Client: An arginine sits in a loop of the site on my target, bacterial SsrA-binding protein, with leucines and valines sharing the surface. The target reads: MTKKPEQTARRILNKKARHDYHILQTVEAGIVLVGTEVKSLRQGHGQLTDAFVRINGYKAILYGCQIDRYSPAADRNHEPQRNRRLLLHRRELRKLSSDLQQKGFTLIPLSIFFSARGLAKVELGLATGKKSFDKRQSLRKRDHQREIDRAMSRKSR

My starting minibinder reads: GSSSSIKISKKELKKVLRLAVQRLLESGVLTEDQRLESIEVERVGDDIYEVAATVRDSGGEEYVLAFEIEVEEDEEVDEELIDEVDSLLEALR

Co-folded model of the target and the binder:
């Protein structure tokens, strides 16, 4: 599996995440993809709006992530909303698993992006809900920055 | 396999491959219906390696796995898993 094309970083943003949640920490994970999913993501065709991650033992599974079908592949396509495995360092799995046992904590994907070497990665956020927290807009400035930053991905454009 | 892109000693490569396969086993990617078809490792930093693997399920569907591992000097594959890890690596030949 030799990667030939250097691709521009295309970030699939979870635009709702920073509006709805306080993000306590972030961690990077690998993601298990089918070839058509990789191609679709390179075109920016994915959604993370209501996605979340569950950890059970050493397994981290991403739920609710939509990766659109890659139209050139026609019948040999993936299921857009299938569950997907994530890979994190062992120490990160243990820490996150412990944190997630606390009430009100959840693990959500913040973005999907490609590294400089063309490998898909997921930015995860350990989060607590703003509505369950205090029902106030304590992070309004971050909503503004998030929408601009994530929607454009490369601000130098 | 991985000889064309490796600047790693044979001993170091064996250790990195073992740890990479262990991560695949721990994550549950290599189930009874899924078989490791290929694995490549590239050094991308000090003790940091990017792993690219291909897995095929019983229905013939191909999955790509791409992740990083950081290998610590004293890190070793769990003894409970070493035989299974080595068996998977041997089957790739």
């Amino acid at each position: 599996m030799t990667k030939k094309p250097e691709q521009t970083a295309r970030r699939i943003l979870n635009k709702k995440a920073r509006h709805d949640y306080h993000i306590l920490q972030t961690v990077e994970a690998g993601i298990v993809l089918v070839g058509t999913e990789v191609k679709s993501l390179r075109q920016g065709h994915g959604q993370l709006t209501d996605a979340f991650v569950r950890i059970n033992g050493y397994k981290a599974i991403l739920y609710g992530c939509q990766i659109d079908r890659y139209s050139p592949a026609a019948d040999r396509n993936h299921e857009p909303q299938r569950n997907r495995r994530l890979l994190l360092h062992r120490r990160e799995l243990r820490k996150l698993s412990s944190d997630l046992q606390q009430k009100g904590f959840t693990l959500i994907p913040l973005s999907i992006f490609f590294s400089a070497r063309g490998l898909a990665k997921v930015e995860l956020g350990l989060a607590t809900g703003k509505k369950s927290f205090d029902k106030r807009q304590s992070l309004r400035k971050r909503d503004h920055q998030r929408e601009i930053d994530r929607a454009m991905s490369r601000k130098s454009r | 396999g991985s000889s064309s892109s490796i600047k790693i000693s044979k001993k170091e490569l064996k250790k990195v491959l073992r740890l990479a396969v262990q991560r695949l086993l721990e994550s549950g990617v290599l189930t009874e219906d899924q078989r490791l078809e290929s694995i490549e490792v590239e050094r991308v930093g000090d003790d940091i390696y990017e792993v690219a693997a291909t897995v095929r399920d019983s229905g013939g569907e191909e999955y790509v796995l791409a992740f990083e591992i950081e290998v610590e000097e004293d890190e070793e594959v769990d003894e409970e898993l070493i035989d299974e890890v080595d068996s998977l690596l041997e089957a790739l030949r």

Consultant: However plausible they sound, the structures and binding effects here are all computed, not measured. Each mutant alters the template, meaning the best binder so far.

Client: Binder Ala53 has no steady contact, and Ala66 rests on target Leu119. Any binding penalty from p.Ala53Met with p.Ala66Gln?

Consultant: Yes, a predicted penalty. No reliable pose emerges, so crowding by the larger side chains is only a guess, and neither mutation can be singled out.

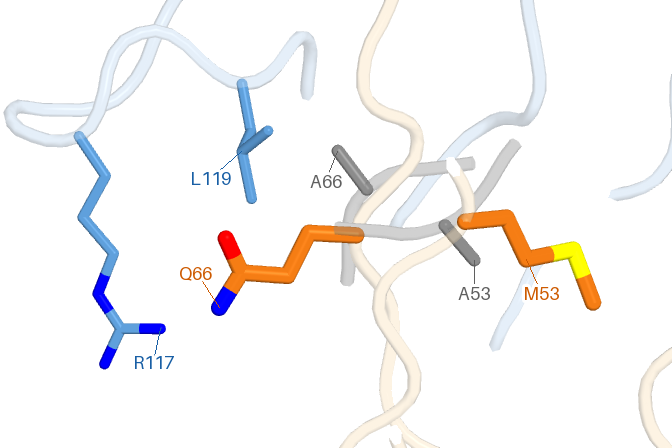
Mutations p.Ala53Met and p.Ala66Gln with target Arg117 and Leu119, old side chains gray, new ones orange and target residues blue. Each close-up shows one of several predicted models, with close polar atoms joined by dashes; only those that persist from model to model count as bonds in the text.

Client: Binder Glu40, in the first strand, has no lasting partner. Is p.Glu40Asp better, worse or a tie?

Consultant: Better, as modelled, and it becomes the template. Asp40 forms a salt bridge with target Arg117, perhaps because the shorter side chain positions its charge better. Binder Leu24 and Val29 also settle against target Leu87.

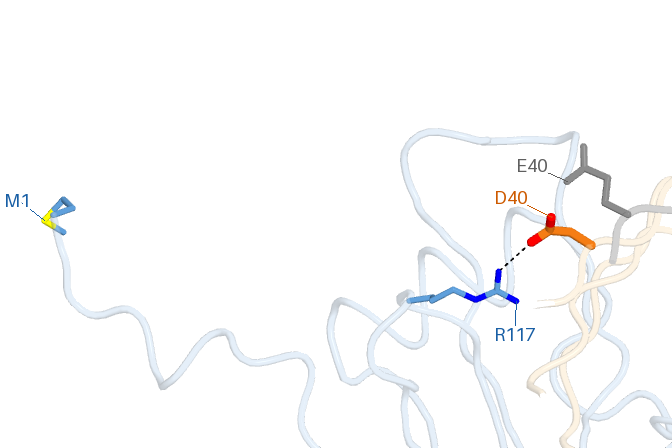
Mutation p.Glu40Asp with target Met1 and Arg117.

Client: Binder Glu50 hydrogen-bonds to target Ser115 and pairs with the charges of Arg117 and Lys121. How does p.Glu50Asp alter the interaction?

Consultant: The predicted interaction is greatly diminished, with no dependable pose. Serving those partners together probably takes glutamate's reach.

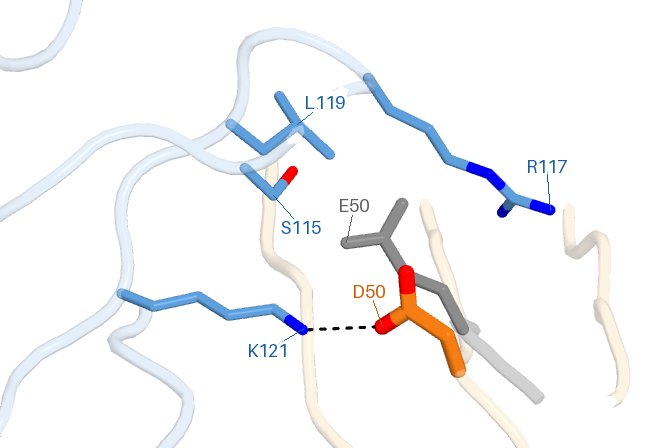
Mutation p.Glu50Asp with target Ser115, Arg117, Leu119 and Lys121.

Client: Binder Glu42 salt-bridges to target Arg117, and binder Glu68 to target Lys121, close to target Glu28. If the template acquires p.Glu42Gly and p.Glu68Asn, which way does binding move?

Consultant: Sharply upward in the prediction, so both are kept. Gly42 only grazes Arg117, while Asn68 hydrogen-bonds to Lys121. The neutral amide plausibly removes repulsion from Glu28, though the two mutations' effects cannot be separated.

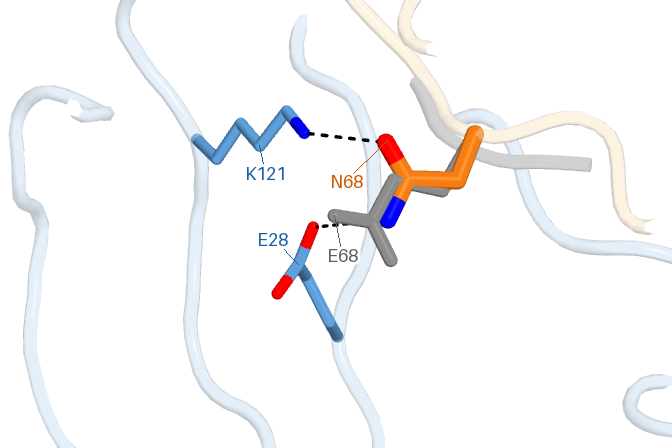
Mutation p.Glu68Asn with target Glu28 and Lys121.

Client: Binder Ser2 has no steady contact, while Glu50 keeps its polar partners and also leans on target Leu119. Your verdict on p.Ser2Asp with p.Glu50Asp: tighter, looser or the same?

Consultant: Much looser, by prediction, and the binder cannot be placed confidently. Shortening Glu50 is the likely cause, since that hurts on its own.

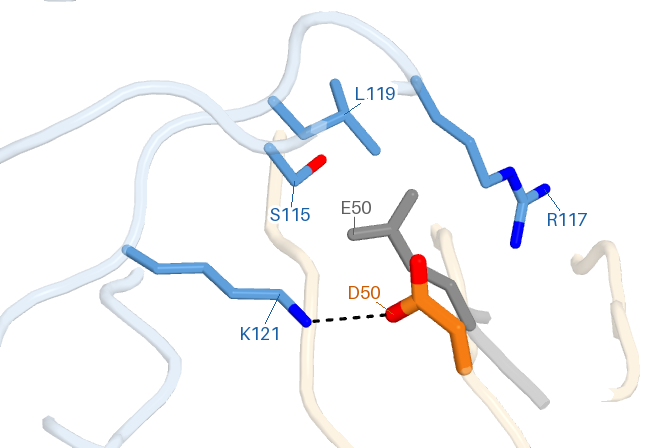
Mutation p.Glu50Asp beside target Ser115, Arg117, Leu119 and Lys121.

Client: In the binder's first helix, Arg23 lies against target Leu87 and His89, and Ser27 touches Leu87 while its backbone bonds to target Arg85. Binder Glu70 has no steady partner. Any penalty from p.Arg23Phe, p.Ser27Ala and p.Glu70Ile?

Consultant: None; it's a predicted bonus, and all three join the template. Phe23 covers target Leu87, Leu88 and His89, Ala27 keeps the backbone bond, and Ile70 stays unengaged. Binder Asn68 gains a backbone hydrogen bond to His89. An aromatic ring may suit this greasy patch better than a charge, but the credit belongs to the group.

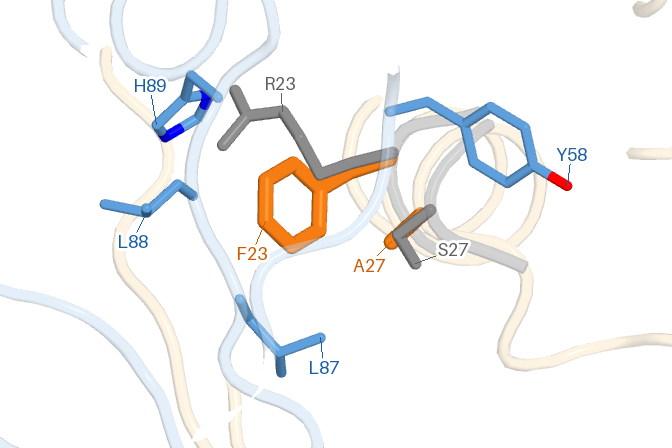
Mutations p.Arg23Phe and p.Ser27Ala with target Tyr58, Leu87, Leu88 and His89.

Client: Binder Glu50 still engages target Ser115, Arg117, Leu119 and Lys121. On this template, do you tag p.Glu50Asp better, worse or tie?

Consultant: Worse, as computed. Asp50 keeps the Ser115 hydrogen bond and Lys121 salt bridge, but loses the Arg117 salt bridge and the packing against Leu119 and Lys121. It seems too short to span both charges.

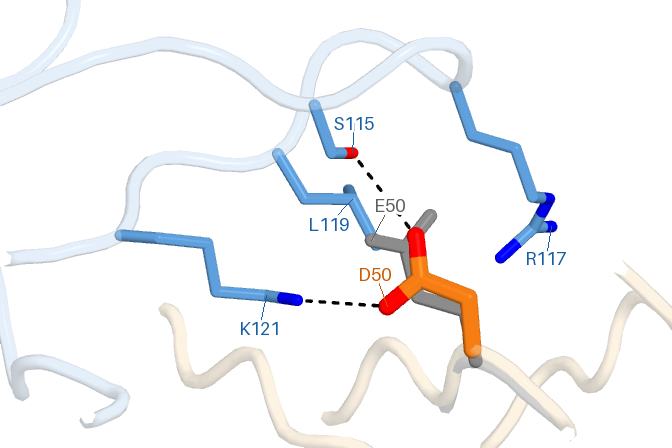
Mutation p.Glu50Asp among target Ser115, Arg117, Leu119 and Lys121.

Client: Binder Glu61 touches target Val34, binder Glu62 skims target Leu33 through Gly35, and binder Tyr63 covers target Val32 and Val34. How do p.Glu61Gln, p.Glu62Arg and p.Tyr63Phe alter the interaction?

Consultant: They leave the modelled interaction about unaltered, and the template stays. The same contacts persist, suggesting that the valines need the ring more than its hydroxyl.

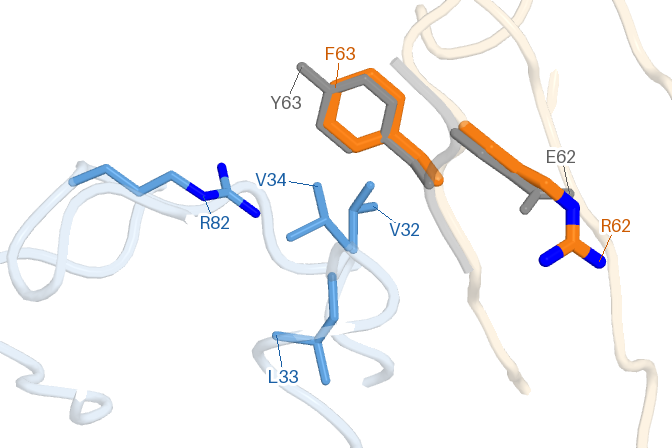
Mutations p.Tyr63Phe and p.Glu62Arg with target Val32, Leu33, Val34 and Arg82.

Client: Binder Leu65 and Phe67 both meet target Leu87, Leu65 also meets target Val32, and binder Glu50 holds its network. Where would binding go with p.Glu50Ile, p.Leu65Met and p.Phe67Ala?

Consultant: Steeply downward, the prediction says. Ile50 touches target Arg117 and Leu119 but makes no hydrogen bonds or salt bridges. Met65 and Ala67 keep their partners, and new salt bridges to target Arg90 and Arg91 don't compensate. The lost polar network is a likely cause, though removing the ring may contribute.

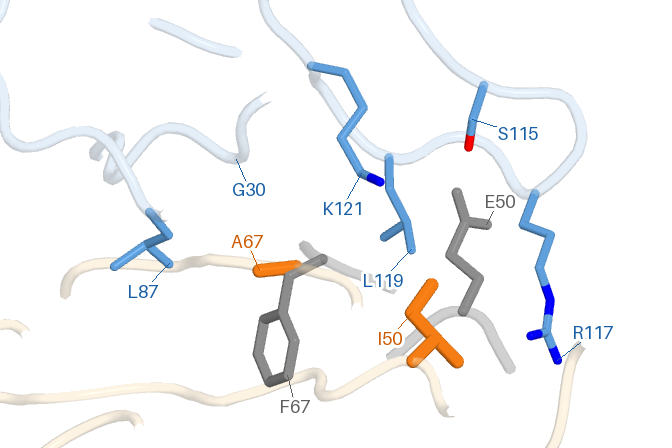
Mutations p.Glu50Ile and p.Phe67Ala with target Leu87, Ser115, Arg117, Leu119 and Lys121.

Client: Binder Ala66 sits on target Leu119, and binder Ile69 brushes target His89. Tighter, looser or the same with p.Ala66Ser and p.Ile69Leu?

Consultant: About the same predicted binding, so neither is kept. Ser66 adds a hydrogen bond to target Ala120's backbone, Leu69 remains peripheral, and binder Val64 loses its packing on target Leu33. Small gains and losses may cancel.

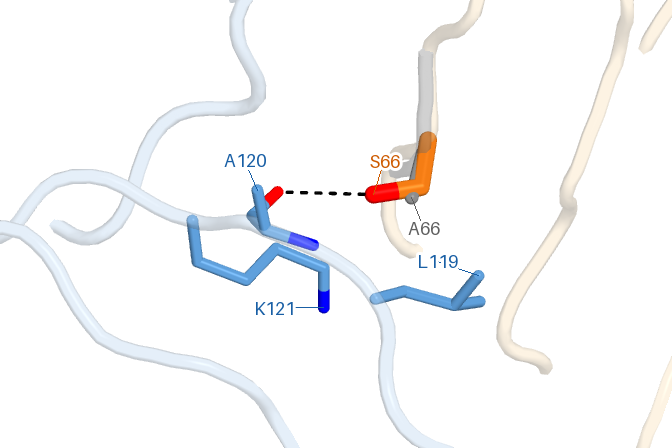
Mutation p.Ala66Ser with target Leu119, Ala120 and Lys121.

Client: Binder Asp40 pairs with target Arg117. Any penalty from p.Asp40Phe?

Consultant: Yes, a large one is predicted. Phe40 finds no steady contact, and binder Glu50 loses its backbone hydrogen bond to Arg117. The aspartate may help hold that target loop in place.

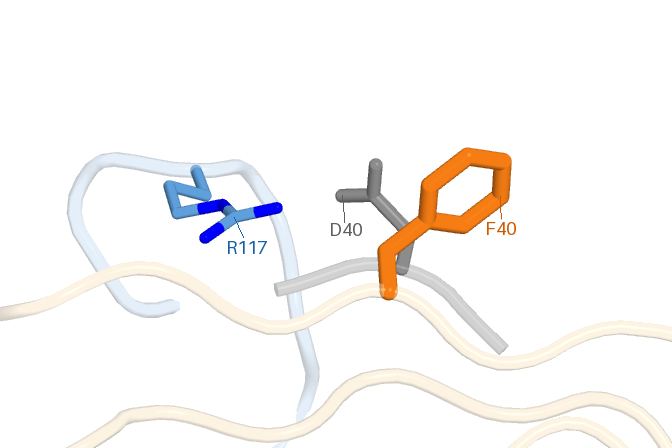
Mutation p.Asp40Phe with target Arg117.

Client: Binder Val64 nestles against target Leu33, their backbones hydrogen-bonded. Better, worse or tie for p.Val64Ile?

Consultant: Roughly a computed tie, so valine stays. Ile64 loses the packing but keeps the backbone bond, which may be what matters here.

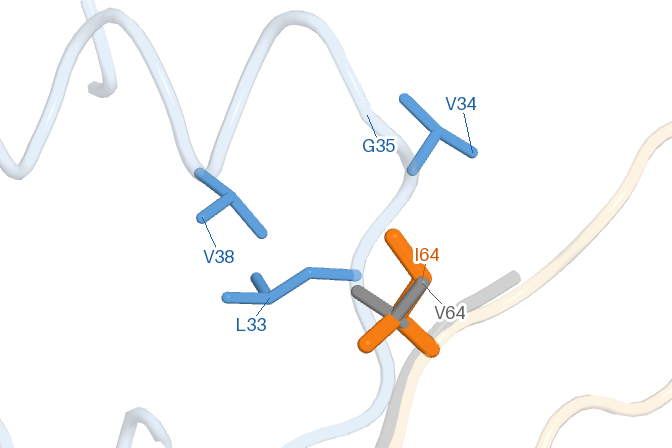
Mutation p.Val64Ile with target Leu33, Val34, Gly35 and Val38.

Client: Back to binder Ala66, against target Leu119. What does p.Ala66Ser alone do to the interaction?

Consultant: Essentially nothing, as modelled, and the template stands. Serine keeps that contact and bonds to target Ala120's backbone, perhaps just repaying the cost of stripping water from its hydroxyl.

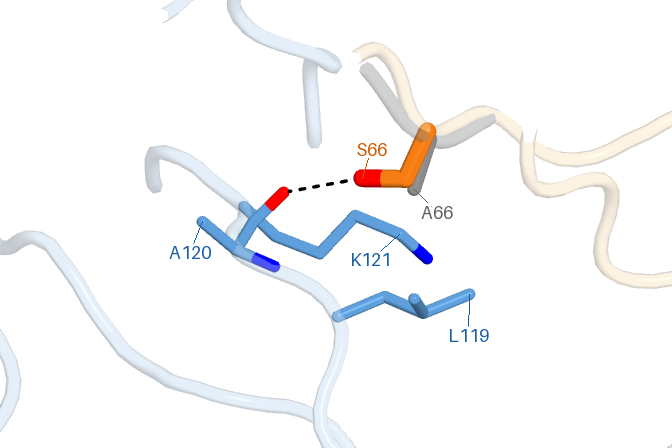
Mutation p.Ala66Ser beside target Leu119, Ala120 and Lys121.

Client: Binder Tyr63 lies across target Val32 and Val34, and binder Ala66 on target Leu119. If the template takes p.Tyr63Glu and p.Ala66Ser, which way does binding move?

Consultant: Far downward, by prediction. Glu63 retains Val32 but loses Val34, while Ser66 behaves as before. Since the serine alone is neutral, the likely trouble is a charge replacing a ring on hydrophobic surface.

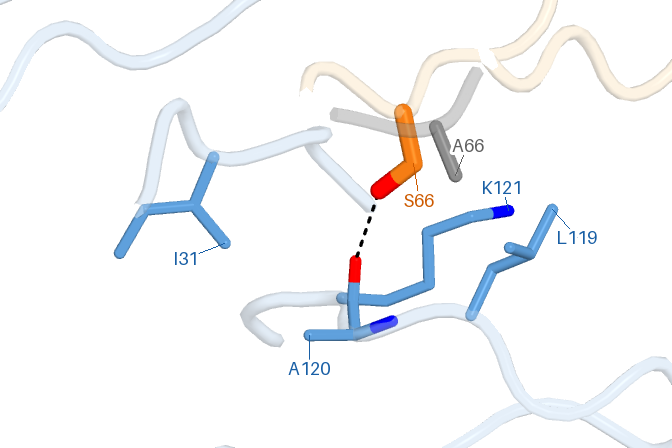
Mutation p.Ala66Ser with target Ile31, Leu119, Ala120 and Lys121.

Client: Binder Val29 grazes target Val32, Arg85 and Leu87, binder Leu65 presses on Val32 and Leu87, and binder Glu50 has its usual partners. Your verdict on p.Val29Arg, p.Glu50Ser and p.Leu65Met?

Consultant: Much looser binding is expected, with no trustworthy pose to explain it. Losing Glu50 fits the other mutants there, although an arginine near target Arg85 could also be repelled.

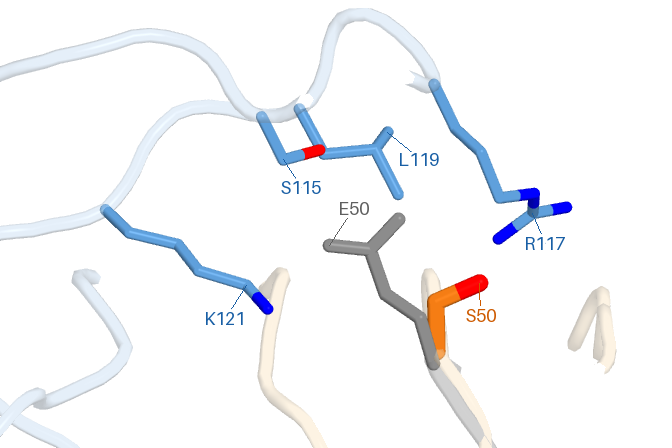
Mutation p.Glu50Ser, laid onto the template's pose, with target Ser115, Arg117, Leu119 and Lys121.

Client: Binder Ser4, in a loop, makes no lasting target contact. Any penalty from p.Ser4Gly?

Consultant: None to speak of is predicted, and no bonus either, so serine stays. Gly4 likewise remains outside the interface.

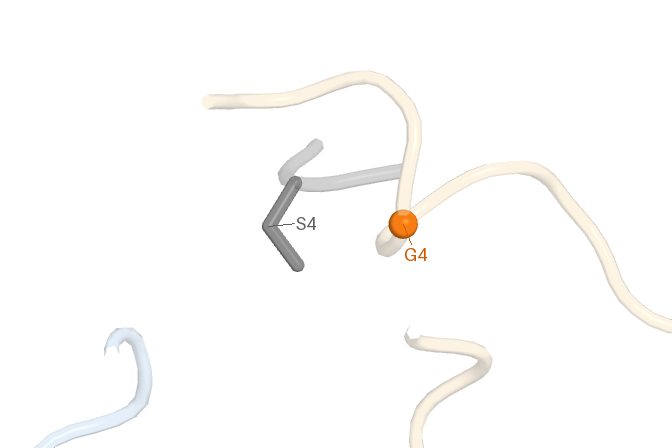
Mutation p.Ser4Gly, with the template laid onto the mutant's pose and no target residue near enough to draw.

Client: Which design comes out best overall?

Consultant: The one carrying p.Arg23Phe, p.Ser27Ala, p.Glu40Asp, p.Glu42Gly, p.Glu68Asn and p.Glu70Ile. It is predicted to be far better than the start, with a confidently modelled interface: GSSSSIKISKKELKKVLRLAVQFLLEAGVLTEDQRLESIDVGRVGDDIYEVAATVRDSGGEEYVLAFNIIVEEDEEVDEELIDEVDSLLEALR

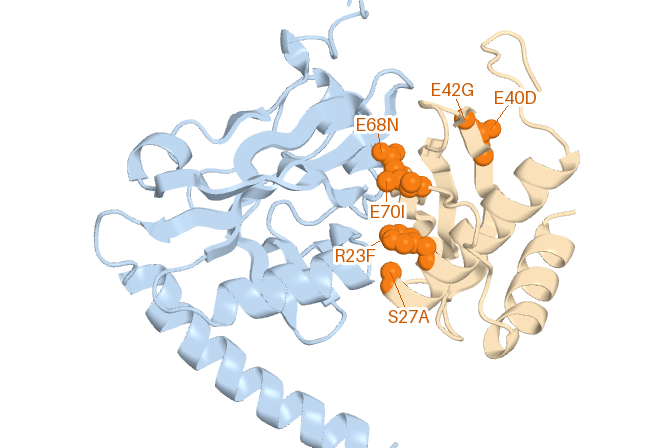
The whole final complex, target pale blue and binder pale orange, with side chains that differ from the start as orange spheres.

Client: What does this target want from a binder?

Consultant: The predictions favor acids of suitable length facing target Arg117 and Lys121: aspartate at binder position 40 and, especially, glutamate at 50, which also reaches target Ser115. Along the binder's third strand, they favor an aromatic ring at 63 over target Val32 and Val34, a backbone bond from 64 to target Leu33, and a small residue at 66 against target Leu119.

Less certainly, because they change only in groups, they favor binder Phe23, Leu65 and Phe67 around target Leu87, and a neutral binder Asn68 near target Glu28. They argue against shortening or neutralizing Glu50, trading Asp40 for a bulky hydrophobe, and putting an acid at 63.